# Nanobody mutations against a Bacteroidota hypoxanthine phosphoribosyltransferase

The target was hypoxanthine phosphoribosyltransferase from Bacteroidota.

Target sequence: MTTVKLHDKTFDTYLSSETIQQKVAELAGILNKEYADRRPLFIAILNGSFMFASDLFKHLTIDAEISFIKLASYRGTKSTGRIITAIGLEDDLFDRDVVILEDIVDTGRTLHEFLPKLHHQQPKSLKIVTLLHKAEATQFPIPIDHVGFSIPDKFVVGYGLDYDGLGRNLKEIYQLAEKDIE

Starting nanobody: QVQLQESGGGLVQAGGSLRLSCAASGNISTLYFMGWYRQAPGKERELVASIGSSGKIKYADSVKGRFTISRDNAKNTVYLQMNSLKPEDTAVYYCAAKRPTNSSSSYYYEDDLDYWGQGTQVTVSS

The two are predicted to dock like this:
């Protein structure tokens, strides 16, 4: 059993690099067929999606565009409540086939707050692809069109995912060890 | 579950000092983040100071230089040393904690925290 330590916590290997790459190629194959001749715009949600998006694009055979955005949430006024902002979204989404790329969806809160802003721009279509989904952690149901791996509600790192800044560069996905959970 | 218990509040004159303590009990090995929030009458609850598992510390601008957050891992206790207190610091102070999550947000909201204490009153008289 291979382990890594990030800061104060220990993580066990959960998904190997080979398993991840095979799934990414599989997802790309699905998208190549689904978006043939449609020139989709992919919107990858930073920071965690950067490895997934990069590897996915290596397998795309269709003409596709990509933008990377970062979502930030701010406390608004009493009348507006919370405000979510997409930093880096410069593309015109009107009448575009749009694909959101996430590394992981756990509670669904981020996309729940962000998707209305995208729908308001009236894209031709809007689909969500995530490498990882913690279905049991859901608090805000999101219609996810393609899921790489459905995983238990345990904290994961690696392949773009971090723990307090570290671990994004790991080639594999690791899961928080049982000892540190207790 | 995790339980958080604040102590150390009270009445103090402007310019004075108080030390707040937050003792964590229960299944505490899962905690990622511990911090202090405050809520004054008629105002929204705001972050005062936080300390993460890496030791990374954040302070609200209004308390920077006057307040110091620290942690005693052996006692599972987080402290807030409050110096040079002002009447504007009057509030109920809450200890809060969070388990690690795979959220894409870079900001912590009070409704994203997993555990809260019951609060301790700090009153600063002029």
């Amino acid at each position: 059993m291979t382990t890594v330590k990030l800061h104060d916590k220990t993580f066990d290997t959960y998904l190997s690099s080979e398993t991840i790459q095979q799934k990414v190629a599989e997802l790309a194959g699905i998208l190549n067929k689904e978006y043939a001749d449609r020139r989709p715009l992919f919107i990858a949600i930073l920071n965690g999606s950067f490895m997934f998006a990069s590897d996915l694009f290596k397998h795309l055979t269709i003409d596709a565009e990509i933008s990377f955005i970062k979502l930030a949430s701010y406390r608004g006024t009493k009348s507006t409540g919370r405000i979510i902002t997409a930093i880096g979204l410069e593309d015109d989404l009107f009448d575009r086939d749009v694909v959101i790329l996430e590394d992981i969806v756990d509670t669904g809160r981020t996309l729940h707050e962000f998707l209305p802003k995208l729908h308001h721009q009236q894209p031709k279509s809007l689909k969500i692809v995530t490498l990882l989904h913690k279905a049991e952690a859901t608090q805000f149901p999101i219609p996810i069109d393609h899921v790489g791996f459905s995983i238990p509600d345990k904290f994961v790192v690696g392949y773009g995912l971090d723990y307090d800044g570290l671990g994004r560069n790991l080639k594999e996905i690791y899961q928080l060890a049982e000892k540190d959970i207790e | 579950q995790v339980q958080l218990q604040e102590s150390g509040g009270g009445l103090v004159q402007a310019g004075g000092s108080l030390r707040l303590s937050c003792a964590a009990s229960g299944n505490i090995s899962t905690l990622y983040f511990m911090g202090w929030y405050r809520q004054a009458p008629g105002k929204e609850r705001e972050l005062v100071a936080s300390i993460g598992s890496s030791g990374k510390i954040k302070y609200a601008d209004s308390v920077k230089g006057r307040f110091t957050i620290s942690r005693d891992n052996a006692k599972n206790t987080v402290y807030l040393q409050m110096n040079s207190l002002k009447p504007e610091d009057t509030a109920v102070y809450y200890c809060a904690a969070k388990r690690p999550t795979n959220s894409s947000s870079s900001y912590y909201y009070e409704d994203d925290l997993d555990y809260w204490g019951q609060g301790t009153q700090v009153t600063v008289s002029s």

All structures and binding outcomes described here were computed, not measured.

## Design 1: Y109L

Leucine replaced the binder's Tyr109, a CDR3 residue that rested against target Arg82. The design ranked about level with the start, which remained the running best. Leu109 touched target Ser73, Tyr74, Arg75 and Arg82, suggesting that a smaller hydrophobic side chain could stand in for the ring in this pose.

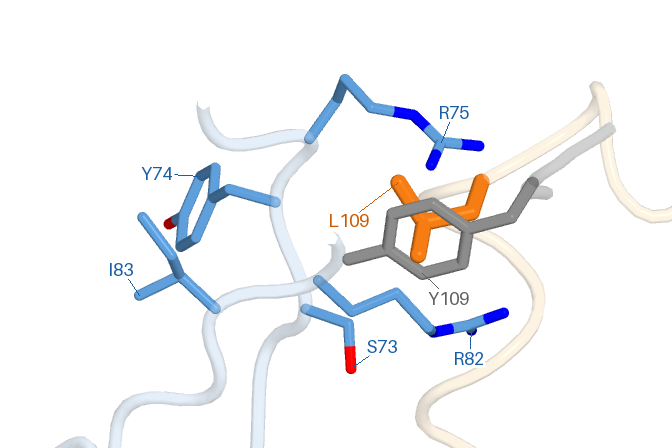
Y109L beside target Ser73, Tyr74, Arg75 and Arg82, with the old side chain gray, the new one orange and target residues blue. Throughout, dashed lines are the polar contacts of just the one model drawn; only those that persist from model to model count as bonds in the text.

## Design 2: S106D

Ser106 in CDR3, which had no stable contact with the target, became aspartate. The ranking hardly moved, and the start was retained. The new carboxylate lay near target Asp162, but the like charges carried no apparent cost.

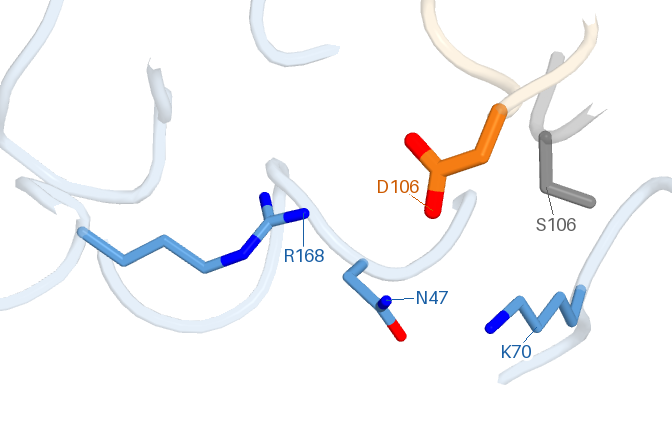
S106D with target Asn47, Lys70 and Arg168.

## Design 3: Y107T

Threonine replaced CDR3 Tyr107, which only grazed target Ser73. Predicted binding was essentially unchanged, so the mutation was not kept. Thr107 made no lasting contact, and the ring had probably contributed little.

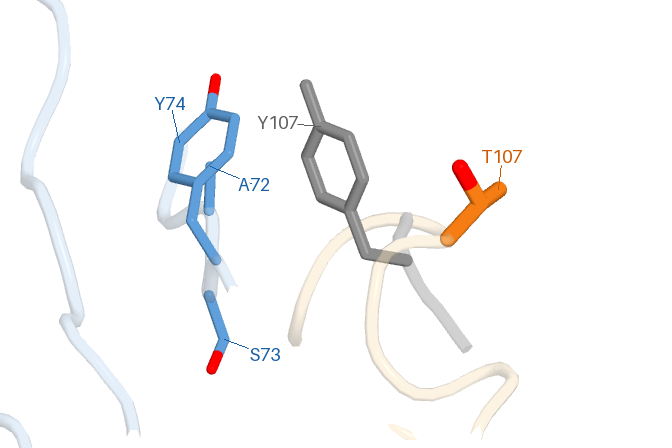
Y107T near target Ala72, Ser73 and Tyr74.

## Design 4: P100F, S105T and S106D

Three CDR3 residues changed together. Pro100 had lain against target Phe155, Ser105 had brushed target Thr110, and Ser106 had no regular partner. This design ranked far better and became the running best.

Phe100 kept the contact with target Phe155 and also reached Lys9, Tyr163 and Leu176, while binder Thr105 and Asp106 made no stable contacts. The pose shifted, and binder Ser53 lost its hydrogen bond to target Tyr163. A large ring filling an aromatic, hydrophobic patch was the likeliest source of the gain, although P100F was never tested alone.

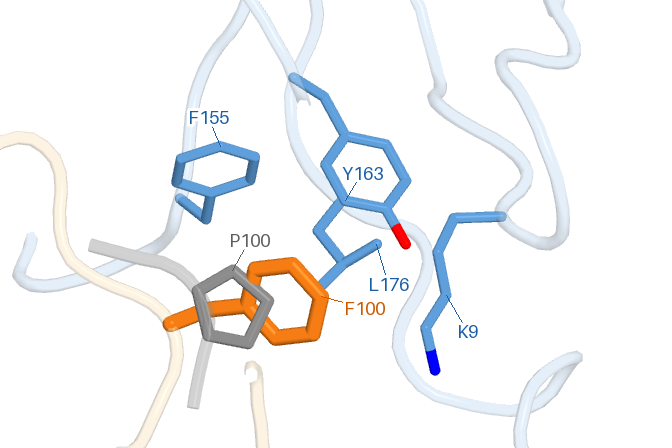
P100F among target Lys9, Phe155, Tyr163 and Leu176.

## Design 5: Y109L

Y109L was applied to the new running best, where the tyrosine touched target Ser73, Tyr74 and Arg82 and hydrogen-bonded to the Arg75 backbone. The result was expected to be a far weaker binder and was discarded.

Leu109 retained only the Arg82 contact. Binder Phe100 lost target Leu176, and binder Ser53 switched its hydrogen bond from target Asp8 to Tyr163. The tyrosine seemed to matter more here than in the starting pose, perhaps because leucine could not replace its bond to Arg75.

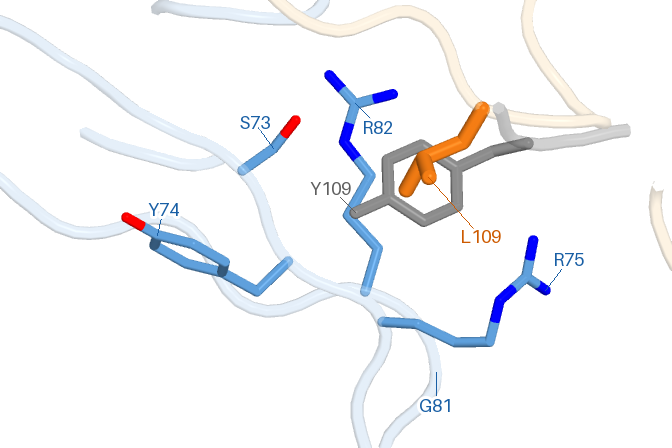
Y109L alongside target Ser73, Tyr74, Arg75 and Arg82.

## Design 6: T101V and Y109L

Valine replaced CDR3 Thr101, which lightly touched target Asp106 and Phe155, while Y109L again removed the tyrosine bonded to target Arg75. The pair ranked worse, and the running best stood.

Val101 kept the same faint contacts, but Leu109 only skimmed target Ser73 and Arg82. The pose moved, and binder Phe100 again lost target Leu176. The resemblance to design 5 pointed to Y109L as the probable cause.

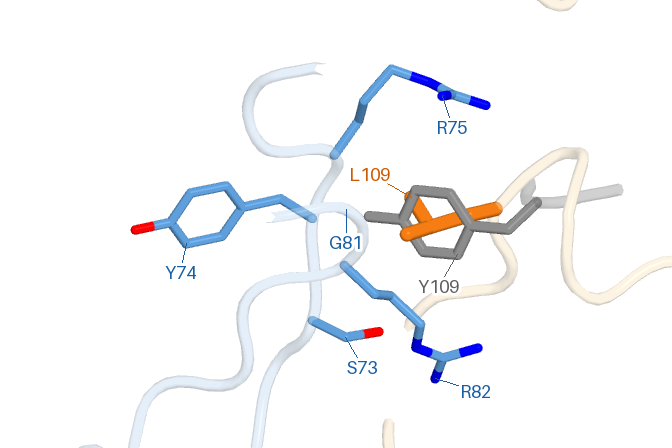
Y109L with target Ser73, Tyr74, Arg75 and Arg82.

## Design 7: S103R

Ser103 in CDR3, in slight contact with target Asp106, became arginine. The design ranked far worse and was dropped.

Arg103 formed a salt bridge with target Glu102, but the pose shifted. Binder Tyr32 no longer lay against target Asp164, nor binder Asn102 against target Lys134, and binder Ser53 traded target Asp8 for Tyr163. Accommodating the long side chain apparently cost more than the salt bridge returned.

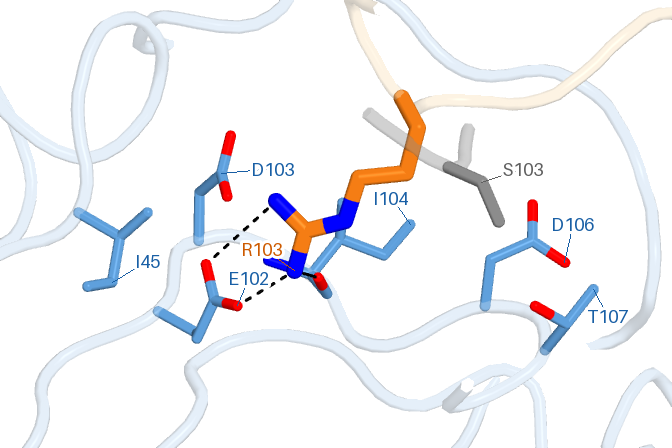
S103R near target Glu102, Asp103, Ile104 and Asp106.

## Design 8: T30R, S103R and Y109L

Arginine replaced both CDR1 Thr30, which had no steady partner, and CDR3 Ser103 beside target Asp106. Leucine replaced Tyr109, which was bonded to the target's Arg75 backbone. A far weaker binder was predicted, leaving the running best unchanged.

Arg30 made a salt bridge and a backbone hydrogen bond with target Asp153, though it lay near the positive Lys134. Arg103 paired with target Glu102 and Asp103 and touched Ile104, while Leu109 met target Ser73, Tyr74 and Arg82. In the shifted pose, binder Glu110 gained a salt bridge to target Arg75, but binder Ser53, Ser54 and Asn102 lost interactions with target Asp8, Tyr163 and Lys134, respectively. S103R and Y109L had each hurt this background alone, so either could have been responsible.

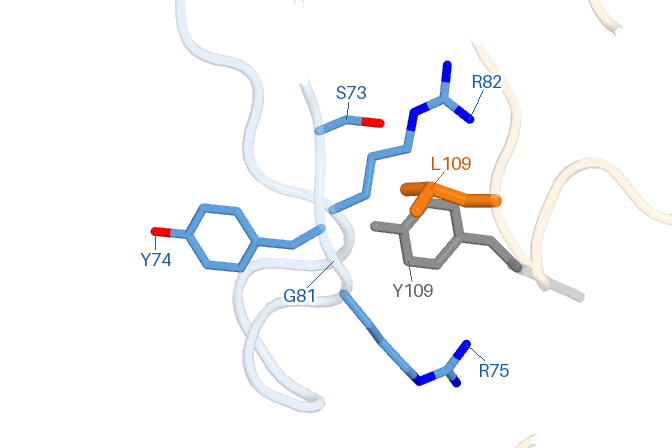
Y109L next to target Ser73, Tyr74, Arg75 and Arg82.

## Design 9: L31F

Phenylalanine replaced Leu31, a CDR1 residue without a stable target contact. The design ranked better and took over as the running best.

Phe31 did not engage the target either, but binder Thr30 now met target Glu182, and framework Glu44 settled against target Arg75. The ring may have adjusted the loop's shape, though no direct contact explained the gain.

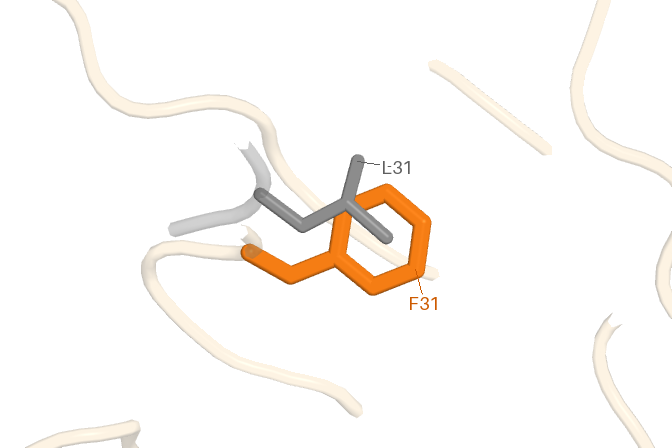
L31F, with no target residue close enough to be drawn.

## Design 10: Y32K and T105E

CDR1 Tyr32, which lay against target Tyr163 and Asp164 and hydrogen-bonded to the latter, became lysine. CDR3 Thr105, by now touching target Leu71 and Thr110, became glutamate. Together they ranked far worse and were not carried forward.

Neither new residue held a target contact. Binder Ser54 also lost its packing with target Tyr163, and binder Ser53 swapped target Asp8 for Tyr163. Flexible, charged side chains probably suited these partly nonpolar surfaces poorly, but the two effects could not be separated.

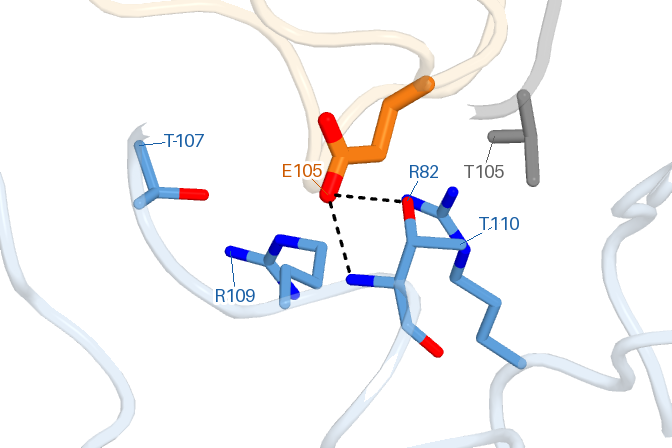
T105E near target Arg82, Thr107, Arg109 and Thr110, with the old binder laid onto the new pose.

## Design 11: T30R and Y109L

Binder Thr30, which touched target Glu182 and hydrogen-bonded to its backbone, became arginine. Binder Tyr109, which now did the same with target Ser73, became leucine. This combination was expected to be a stronger binder and became the running best.

Arg30 stayed against Glu182, and Leu109 spread across target Ser73, Tyr74 and Arg82, while binder Tyr107 lost Ser73. The tyrosine at 109 had already lost its bond to Arg75 in this background, which may have made it easier to replace. Neither mutation could be credited alone.

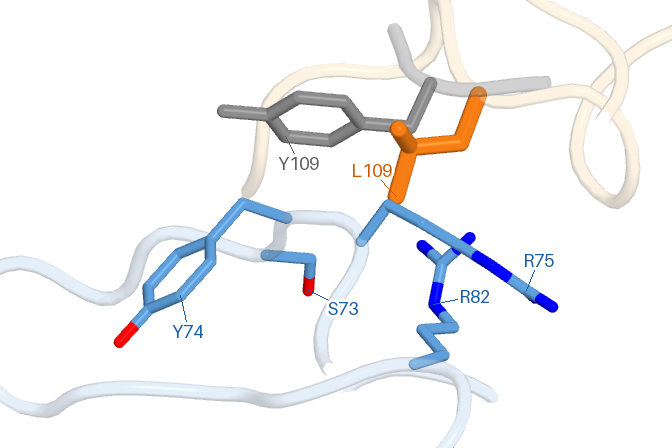
Y109L beside target Ser73, Tyr74, Arg75 and Arg82.

## Design 12: K56R

Lys56 in CDR2, which just reached target Asp164, became arginine. The ranking was about the same, so the running best was retained. Arg56 lay against Asp164 in a salt bridge, and the backbone of binder Arg45 gained a hydrogen bond to target Arg75. The cost of removing water from the charges may have offset the benefit.

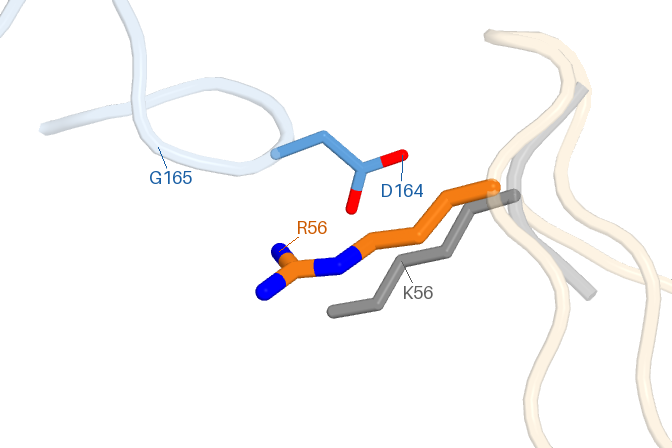
K56R with target Asp164 and Gly165.

## Design 13: T101V and Y107T

In CDR3, valine replaced Thr101, which skimmed target Asp106, Lys134 and Phe155, and threonine replaced Tyr107, now without a steady partner. The design ranked on a par with the running best and was not adopted. Val101 grazed target Asp106 and Phe155, Thr107 grazed target Ser73, and binder Asp111 gained a salt bridge to target Arg82. Both mutated positions seemed peripheral.

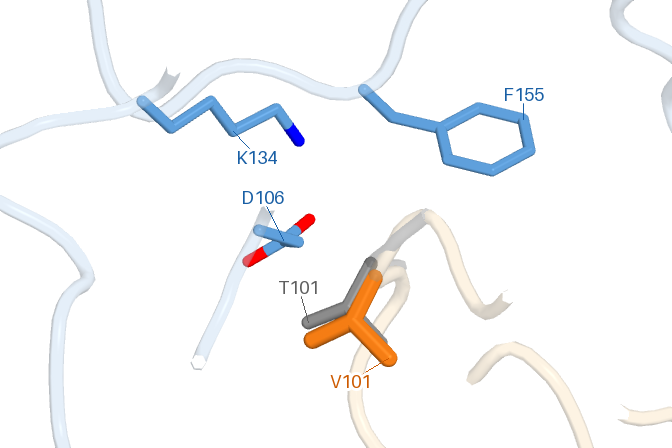
T101V near target Asp106, Lys134 and Phe155.

## Design 14: K98L and T101V

T101V, at the same lightly touching position, was paired with leucine in place of CDR3 Lys98, which had no stable target contact. This design was predicted to bind more weakly and was set aside.

Leu98 made no lasting contact and Val101 only faint ones, so the interface did not explain the decline. Since design 13 tolerated T101V, Lys98 may have helped to support the loop.

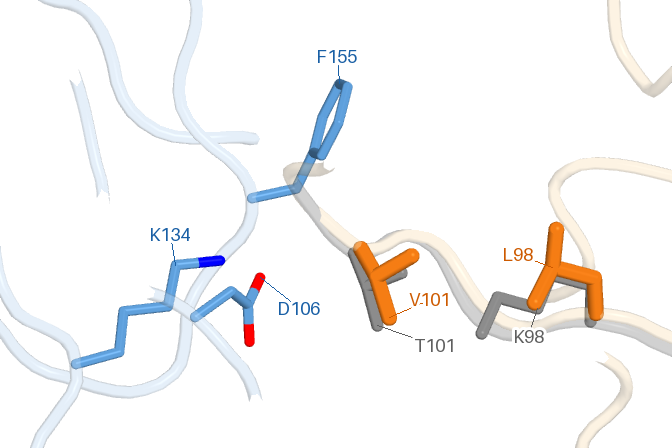
T101V and K98L with target Asp106, Lys134 and Phe155.

## Design 15: S104G

Glycine replaced CDR3 Ser104, which hydrogen-bonded to target Glu102 and touched Thr110. The ranking held roughly steady, and the running best stayed. Gly104 lost both interactions, but binder Ser103 settled against target Asp106, possibly compensating.

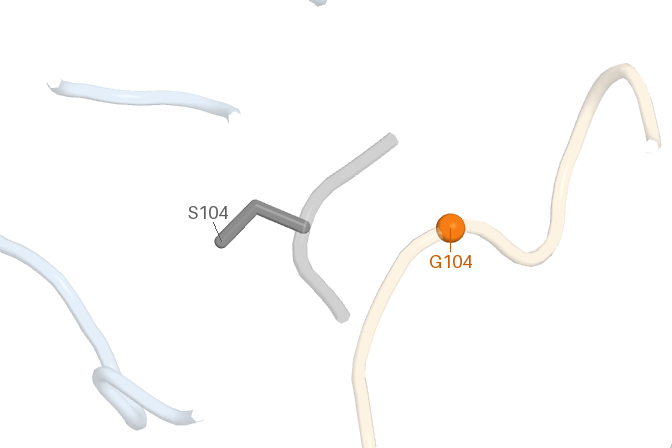
S104G, with the old binder laid onto the new pose and no target residue close enough to be drawn.

## Design 16: K56R and Y107T

Binder Lys56, in marginal contact with target Asp164, became arginine, and the unengaged Tyr107 became threonine. Expected binding was much the same, and neither was kept.

Arg56 again formed its salt bridge to Asp164, and Thr107 brushed target Ser73 and Arg82. However, binder Tyr32 lost its hold on Asp164, and binder Ser54 its packing with target Tyr163, so gains and losses may have cancelled.

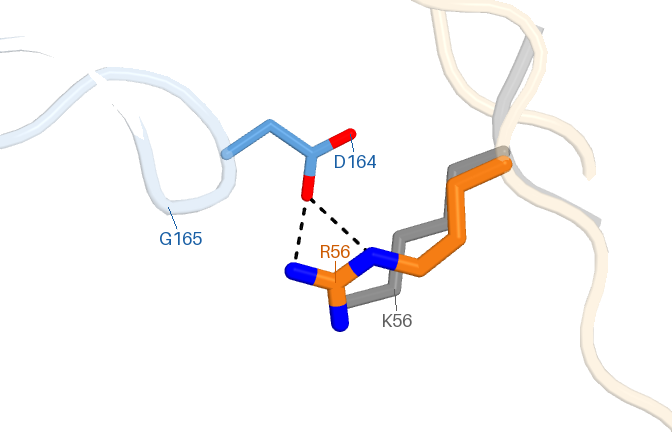
K56R beside target Asp164 and Gly165.

## The final design

Design 11 was the best overall and ranked far better than the start, with a confidently predicted interface. It carried T30R, L31F, P100F, S105T, S106D and Y109L.

Final sequence: QVQLQESGGGLVQAGGSLRLSCAASGNISRFYFMGWYRQAPGKERELVASIGSSGKIKYADSVKGRFTISRDNAKNTVYLQMNSLKPEDTAVYYCAAKRFTNSSTDYYLEDDLDYWGQGTQVTVSS

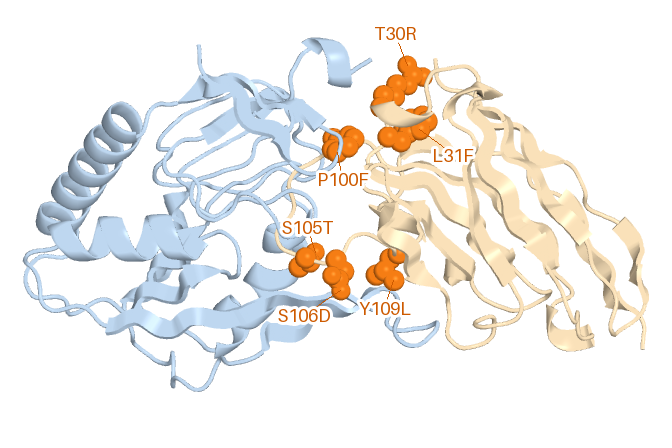
The final complex, with the target pale blue, the binder pale orange and the side chains changed from the start as orange spheres.

## What this target wanted from a binder

The predictions favored designs with an aromatic ring at binder position 100, set against target Lys9, Phe155, Tyr163 and Leu176. Binder Tyr32, Ser53 and Ser54 supplied neutral hydrogen-bonding groups around target Asp8, Tyr163 and Asp164, while binder Asn102 bonded to target Asp106, Lys134 and Val156. Acidic binder Glu44 and Asp112 matched target Arg75 and Arg82.

Phenylalanine was preferred to leucine at binder position 31, apparently indirectly. Position 109 depended on context: tyrosine was favored while it bonded to the target's Arg75 backbone, and leucine featured in an improvement only alongside Arg30 and Phe31.

The predictions disfavored arginine at binder position 103, the charged pair Y32K and T105E, and K98L combined with T101V. The substitutions tried at 56, 104 and 107 made little difference. New salt bridges alone did not improve the ranking, especially when they disturbed existing contacts.